The nanobody in this study covered a patch of adenosylmethionine decarboxylase from Betaproteobacteria made up of a helix with exposed charged and hydrophobic side chains, the loop that follows it, and a neighbouring strand. All structures and changes in binding described here were predicted by computer, and none was measured.

Target sequence: MDDTGYHYIIDMKVRSAAVLNSPLLLQRIFDEALLSFTVLKSDYFQFSGGGEGVTGFFLLSESHCSYHTYPENNYIAIDVFTCGKDPGNIAAILAKSLDAVTYNSRYILRGSKQAGLVMQQNKFAALTS

Starting nanobody: EVQLVESGGGLVQPGGSLRLSCAASGRTESIFIVGWFRQAPGKGRELVASISWETGRTYYPDSVEGRFTISRDNAKRMVYLQMNSLRAEDTAVYYCAAKTLDYPANEYAYWGQGTQVTVSS

In silico complex, binder last:
Amino acid sequence: MDDTGYHYIIDMKVRSAAVLNSPLLLQRIFDEALLSFTVLKSDYFQFSGGGEGVTGFFLLSESHCSYHTYPENNYIAIDVFTCGKDPGNIAAILAKSLDAVTYNSRYILRGSKQAGLVMQQNKFAALTS
Amino acid sequence: EVQLVESGGGLVQPGGSLRLSCAASGRTESIFIVGWFRQAPGKGRELVASISWETGRTYYPDSVEGRFTISRDNAKRMVYLQMNSLRAEDTAVYYCAAKTLDYPANEYAYWGQGTQVTVSS
Repeated sequence: MDDTGYHYIIDMKVRSAAVLNSPLLLQRIFDEALLSFTVLKSDYFQFSGGGEGVTGFFLLSESHCSYHTYPENNYIAIDVFTCGKDPGNIAAILAKSLDAVTYNSRYILRGSKQAGLVMQQNKFAALTS
Repeated sequence: EVQLVESGGGLVQPGGSLRLSCAASGRTESIFIVGWFRQAPGKGRELVASISWETGRTYYPDSVEGRFTISRDNAKRMVYLQMNSLRAEDTAVYYCAAKTLDYPANEYAYWGQGTQVTVSS
């Protein structure tokens, strides 16, 4: 049984902080970006006081998507994890919808084969040149 | 509030085609995603096509990919489902449903009453 998954890790700087503290707009943007997936459940939490921002998630039939916004830094962290299907250009879709200035997108393969590997933990950050 | 009315269902032979229509009325400016669902006897509802009202992006599950096409005419407040190469397993009641801006983003809040499609020789 092939249980390989694609776990996209996306860091995005956006032009306007306003969208990053607008939870209903964020959920709509992500729902549209996830049009090709079956959303089973979603929710969000908007922080108040000194540390404003939104954390949201989407439970998908094949895994999940989540985001955490930092309006004070014009920044959003995004996870998209899907099994069996590469989410394609999800980062580009989201970057357009969020009016991104810059973004980085990379992925990690997940699956039972990865749990059997021995990982060396030394200068991990130095290896990501 | 949004009202949705489906039409265009009927009896068709295998390999044939049908075009379903979904007419939206009421507060249609709040619609952002429309989907077509089907429900065969004894089964749950399943999504067979969806379209973003704003961008026109579409989605189809594998079971209908290449055979079904969803489209929209925002000026007429219409959504269409063109169904080609129909098979017996496509027999179901087809529903049009909408997600709106004034309802939780992940819910199809408004549903039509359905139109029957029967594929039989």

Residues are numbered sequentially along each chain, without an antibody numbering scheme. The starting design served as the first running best.

## Position 105

The first variant put valine in place of Ala105, a CDR3 residue resting against the target's Gln27. The modelled interface was essentially unchanged, so alanine stayed. Valine touched the target's Leu24 instead, and the binder's Asn106 gained hydrogen bonds to Gln27 and Asp31, but these extra contacts brought no net benefit.

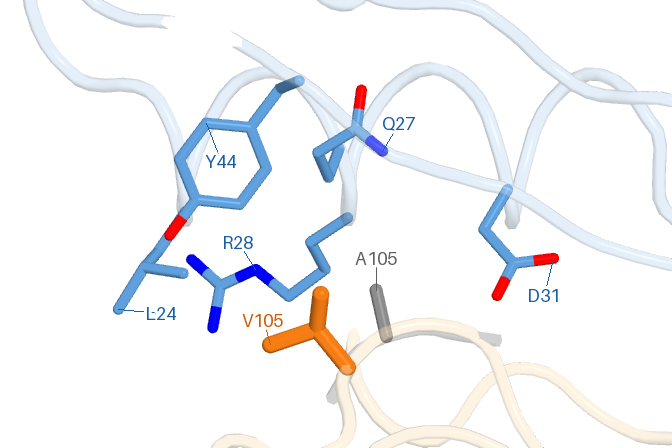
Valine in place of Ala105 near the target's Leu24, Gln27 and Asp31, with the old side chain gray, the new one orange and target residues blue. Only one of the repeated predictions is pictured each time, with dashes for its possible hydrogen bonds; a bond that most other predictions lack is treated as absent in the text.

## Position 33

Next came leucine in place of Ile33, which lay in CDR1 against the target's Asp31 and Leu35. The modelled interface deteriorated. Leucine kept Leu35 but lost Asp31, suggesting that shape mattered even between hydrophobic side chains of equal size.

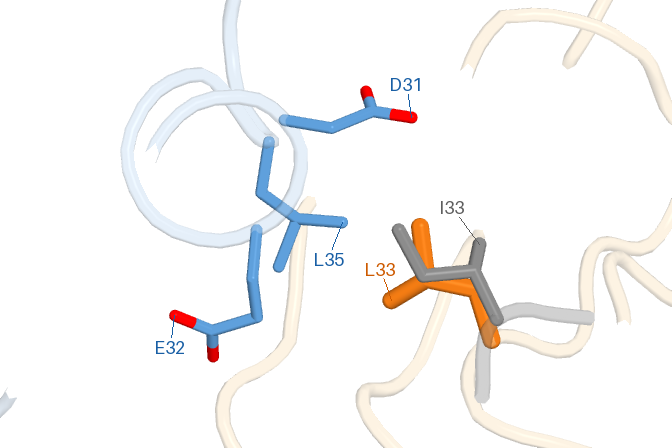
Leucine in place of Ile33, with the target's Asp31, Glu32 and Leu35.

## Position 33 again

Valine in place of Ile33 shortened the same contact with the target's Asp31 and Leu35. The modelled interface deteriorated sharply, and the nanobody could not be placed reliably. Valine shares isoleucine's branching, so isoleucine's extra reach probably counted too.

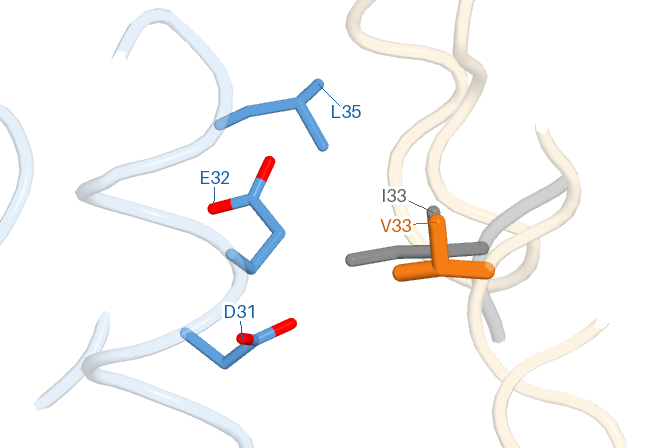
Valine in place of Ile33, beside the target's Asp31, Glu32 and Leu35.

## Positions 50 and 59

This variant combined alanine in place of Ser50 with glutamine in place of Tyr59, both in CDR2. The serine grazed the target's Leu35, while the tyrosine covered Leu35 and Ser36. A large deterioration followed, leaving no dependable model of the complex. Losing an aromatic cover for Leu35 is a plausible cause, though the mutations were not separated.

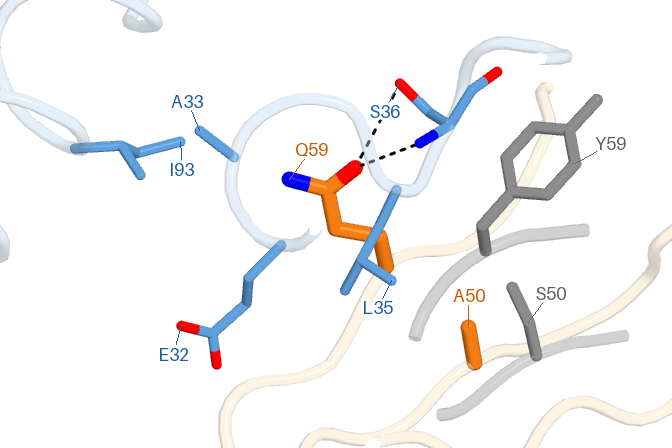
Alanine in place of Ser50 and glutamine in place of Tyr59, around the target's Leu35 and Ser36.

## Positions 52 and 101

Glutamine went in place of Ser52, which hydrogen-bonded to the target's Glu32, and phenylalanine in place of Leu101, which leaned on the target's Arg28. The modelled interface fared far worse, with the binder's placement uncertain. Either larger side chain may have crowded the helix.

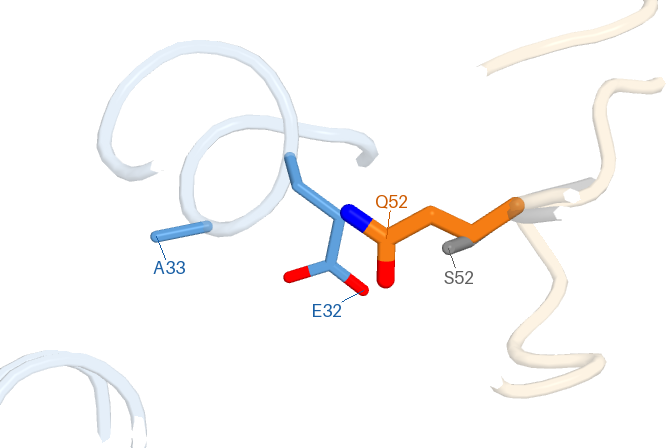
Glutamine in place of Ser52, overlaid on the earlier pose near the target's Glu32 and Ala33.

## Positions 50 and 57

Here asparagine in place of Ser50, at the edge of the target's Leu35, accompanied leucine in place of Arg57. The arginine formed a salt bridge with the target's Glu32, hydrogen-bonded to its backbone and touched Ile93. The modelled interface deteriorated severely, and no trustworthy arrangement emerged. Leucine cannot supply those polar contacts, although the asparagine may also have contributed.

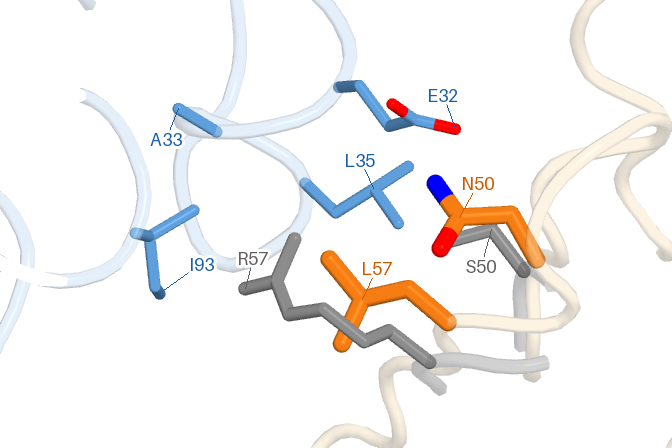
Asparagine in place of Ser50 and leucine in place of Arg57, with the target's Glu32, Leu35 and Ile93.

## Positions 32 and 100

Tyrosine in place of Phe32 was paired with serine in place of Thr100. The CDR1 phenylalanine lay against the target's Arg28, and the CDR3 threonine had no lasting target contact. The modelled interface improved, and both mutations entered the running best.

Tyr32 kept Arg28 and added packing and a hydrogen bond with the target's Asp31, while the binder's Asn106 lost its packing against Ser42. Ser100 made no lasting contact either. A hydroxyl suits a nearby carboxylate, but neither mutation was tested alone.

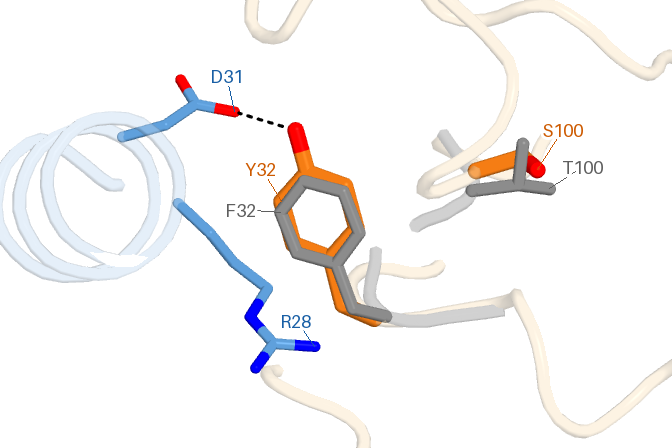
Tyrosine in place of Phe32 and serine in place of Thr100, with the target's Arg28 and Asp31.

## Position 54

Tryptophan in place of Glu54 removed a CDR2 salt bridge to the target's Arg28. The modelled interface improved, and this variant became the running best. Trp54 spread across the target's Arg28, Ile29 and Glu32, and the backbone of the binder's Tyr103 gained a hydrogen bond to Arg28. Charged side chains have nonpolar stems, and covering them with a broad ring was apparently worth more than an exposed ion pair.

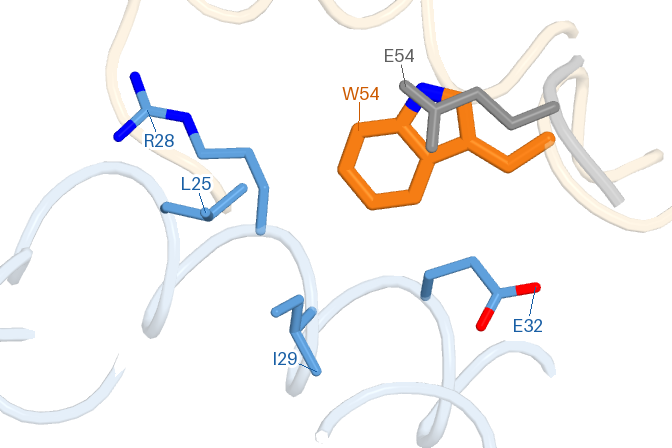
Tryptophan in place of Glu54, with the target's Arg28, Ile29 and Glu32.

## Position 99

Asparagine in place of Lys99 altered the CDR3 residue that formed a salt bridge with the target's Asp31. The modelled interface deteriorated greatly, and the docking became unreliable. Shorter and neutral, asparagine probably lacked both the reach and the charge for this pairing.

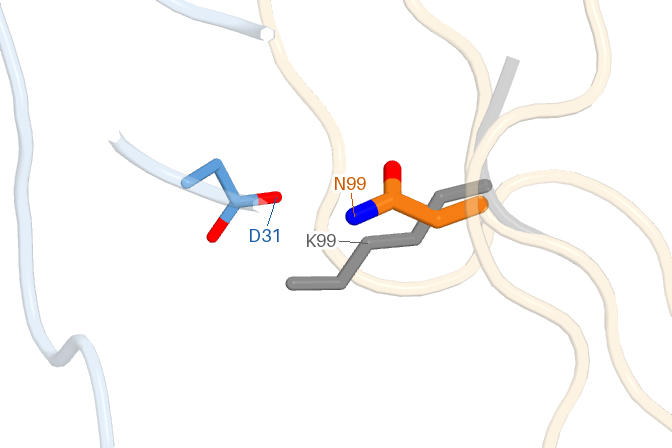
Asparagine in place of Lys99, overlaid on the earlier pose beside the target's Asp31.

## Position 32

The next mutation was methionine in place of Tyr32, whose ring met the target's Arg28 and Asp31 and whose hydroxyl bonded to Asp31. The result was a far poorer modelled interface. Methionine touched both residues but made no hydrogen bond. The binder's Trp54 also lost Ile29 and Glu32, and Tyr103 lost its bond to Arg28, hinting that tyrosine helped position the other loops.

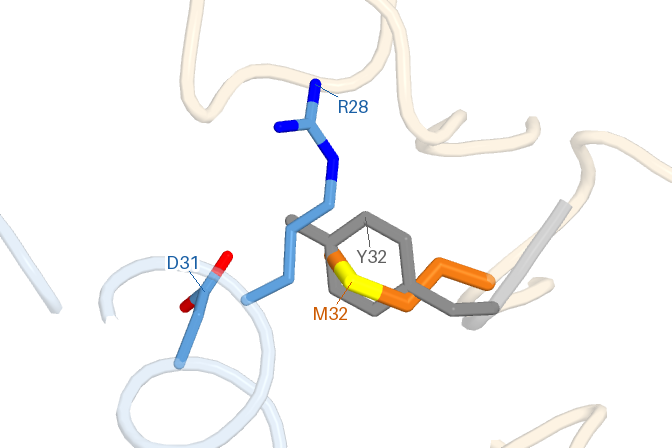
Methionine in place of Tyr32, with the target's Arg28 and Asp31.

## Positions 33, 54 and 58

This variant carried leucine in place of Ile33, glycine in place of Trp54 and valine in place of Thr58. On the target, Ile33 now touched Glu32 and Leu35, Trp54 covered Arg28, Ile29 and Glu32, and Thr58 brushed Leu35. The modelled interface deteriorated steeply.

Leucine and valine preserved their predecessors' contacts, but glycine made no lasting ones. The binder's Ser52 and Thr55 lost their hydrogen bonds to Glu32, although Tyr32 came to touch it. The missing indole ring is a likely contributor, and leucine had already been unfavourable alone.

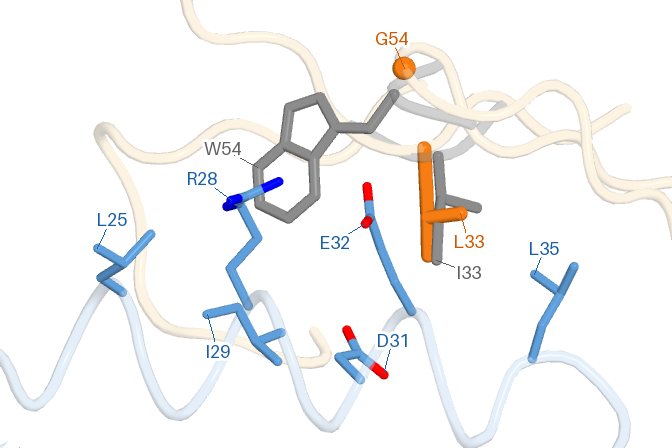
Leucine in place of Ile33 and glycine in place of Trp54, with the target's Arg28, Ile29, Glu32 and Leu35.

## Positions 55, 105 and 106

Glutamine in place of Thr55 came with asparagine in place of Ala105 and glycine in place of Asn106. Thr55 hydrogen-bonded to the target's Glu32, Ala105 touched Gln27 and Asp31, and Asn106 touched Val39. The modelled interface improved, and all three were carried forward.

Gln55 bonded through its backbone to Glu32 and also reached the target's Ser97 and the backbone of Ile29. The backbones of Asn105 and Gly106 both bonded to Ser42 on the target's strand. Among other shifts, the binder's Ser52 lost its hydrogen bond to Glu32 and Arg57 its salt bridge. Glutamine's length and glycine's flexibility may both have helped, but their shares are unknown.

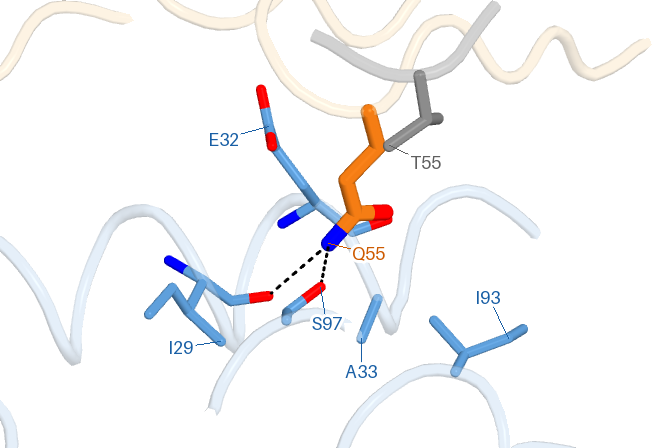
Glutamine in place of Thr55, with the target's Ile29, Glu32 and Ser97.

## Position 50

Aspartate in place of Ser50 changed a residue that only skimmed the target's Leu35. The modelled interface deteriorated drastically, with no credible placement. So faint a contact explains little, though a charge beside a hydrophobic residue could be costly.

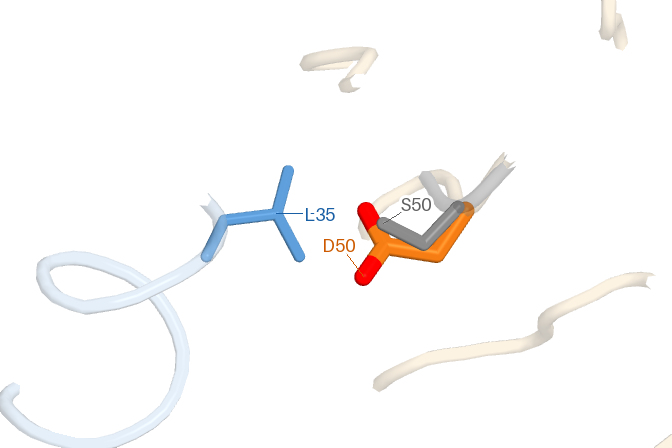
Aspartate in place of Ser50, overlaid on the earlier pose near the target's Leu35.

## Positions 51, 99 and 106

The mutations here were valine in place of Ile51, arginine in place of Lys99 and asparagine in place of Gly106. Ile51 grazed the target's Leu35, Lys99 paired with Asp31, and the Gly106 backbone bonded to Ser42. The modelled interface was much worse, and its geometry doubtful. Keeping a positive charge at 99 was not enough in this combination, but no single mutation can be blamed.

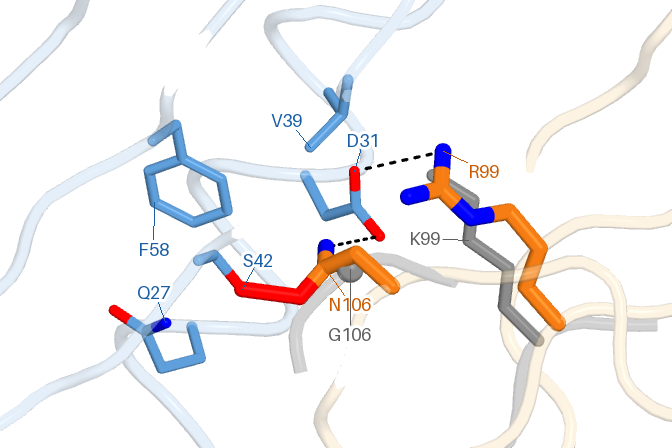
Arginine in place of Lys99 and asparagine in place of Gly106, with the target's Asp31, Val39 and Ser42.

## Another residue at position 32

Glycine in place of Tyr32 removed the side chain that met the target's Arg28 and Asp31. The modelled interface deteriorated heavily, and the prediction settled on no reliable complex. Without the ring and hydroxyl, CDR1 presumably lost much of its hold on the helix.

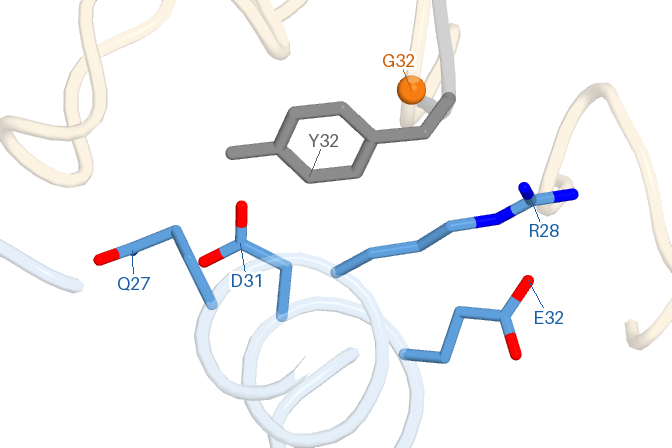
Glycine in place of Tyr32, near the target's Arg28 and Asp31.

## Positions 51, 59 and 99

Phenylalanine in place of Ile51 joined leucine in place of Tyr59 and asparagine in place of Lys99. The old residues respectively brushed the target's Leu35, covered Leu35 and Ser36, and paired with Asp31. A major deterioration left the binder's position unresolved. Asparagine at 99 had done this alone, so the variant says little about the other two.

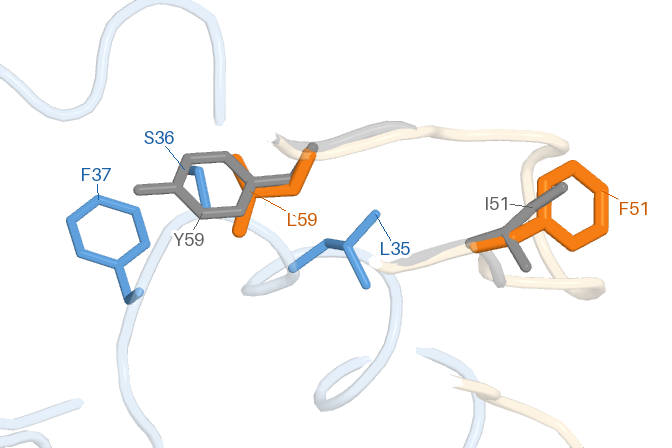
Phenylalanine in place of Ile51 and leucine in place of Tyr59, overlaid on the earlier pose by the target's Leu35 and Ser36.

## Position 32 revisited

Tryptophan in place of Tyr32 set a larger ring at the contact with the target's Arg28 and Asp31. The modelled interface deteriorated by a wide margin. Tryptophan kept Arg28 and a hydrogen bond to Asp31 but no longer packed against the aspartate. The binder's Ser52 lost Leu35, and Gln55 and Arg57 lost their bonds to the backbones of Ile29 and Ala33. An aromatic hydrogen-bond donor apparently also needed the right size and shape.

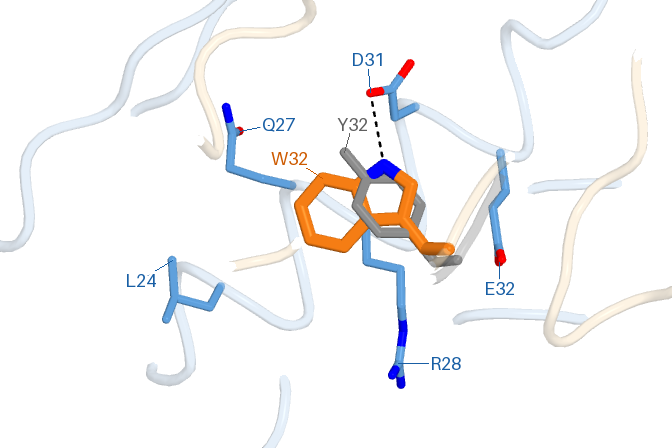
Tryptophan in place of Tyr32, with the target's Arg28, Asp31 and Glu32.

## What the target wants

The best design overall carried Tyr32, Trp54, Gln55, Ser100, Asn105 and Gly106. Its modelled interface was far better than the starting one and was predicted with confidence.

Final nanobody: EVQLVESGGGLVQPGGSLRLSCAASGRTESIYIVGWFRQAPGKGRELVASISWWQGRTYYPDSVEGRFTISRDNAKRMVYLQMNSLRAEDTAVYYCAAKSLDYPNGEYAYWGQGTQVTVSS

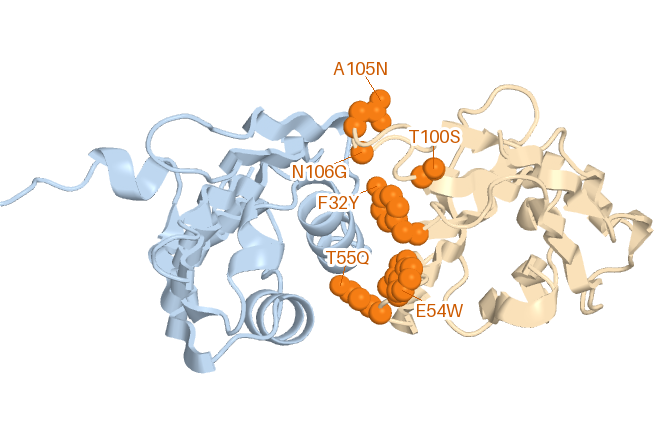
The final complex, with the target pale blue, the binder pale orange and side chains that differ from the start as orange spheres.

The predictions favoured covering the target's Arg28, Asp31 and Glu32 with aromatic rings and well-placed polar partners. On the binder, that meant tyrosine at 32, broad tryptophan at 54 and positively charged lysine at 99. The target's Leu35 was met by isoleucine at 33, where exact shape mattered, and by Tyr59. Gln55 and Arg57 supplied long polar side chains reaching the helix backbone, while residues 105 and 106 offered their own backbones to Ser42. Support for positions 55, 57, 59, 105 and 106 came only from combined mutations.

The predictions disfavoured methionine, glycine or tryptophan at 32, leucine or valine at 33, asparagine at 99, and a negative charge at 50 beside the target's Leu35.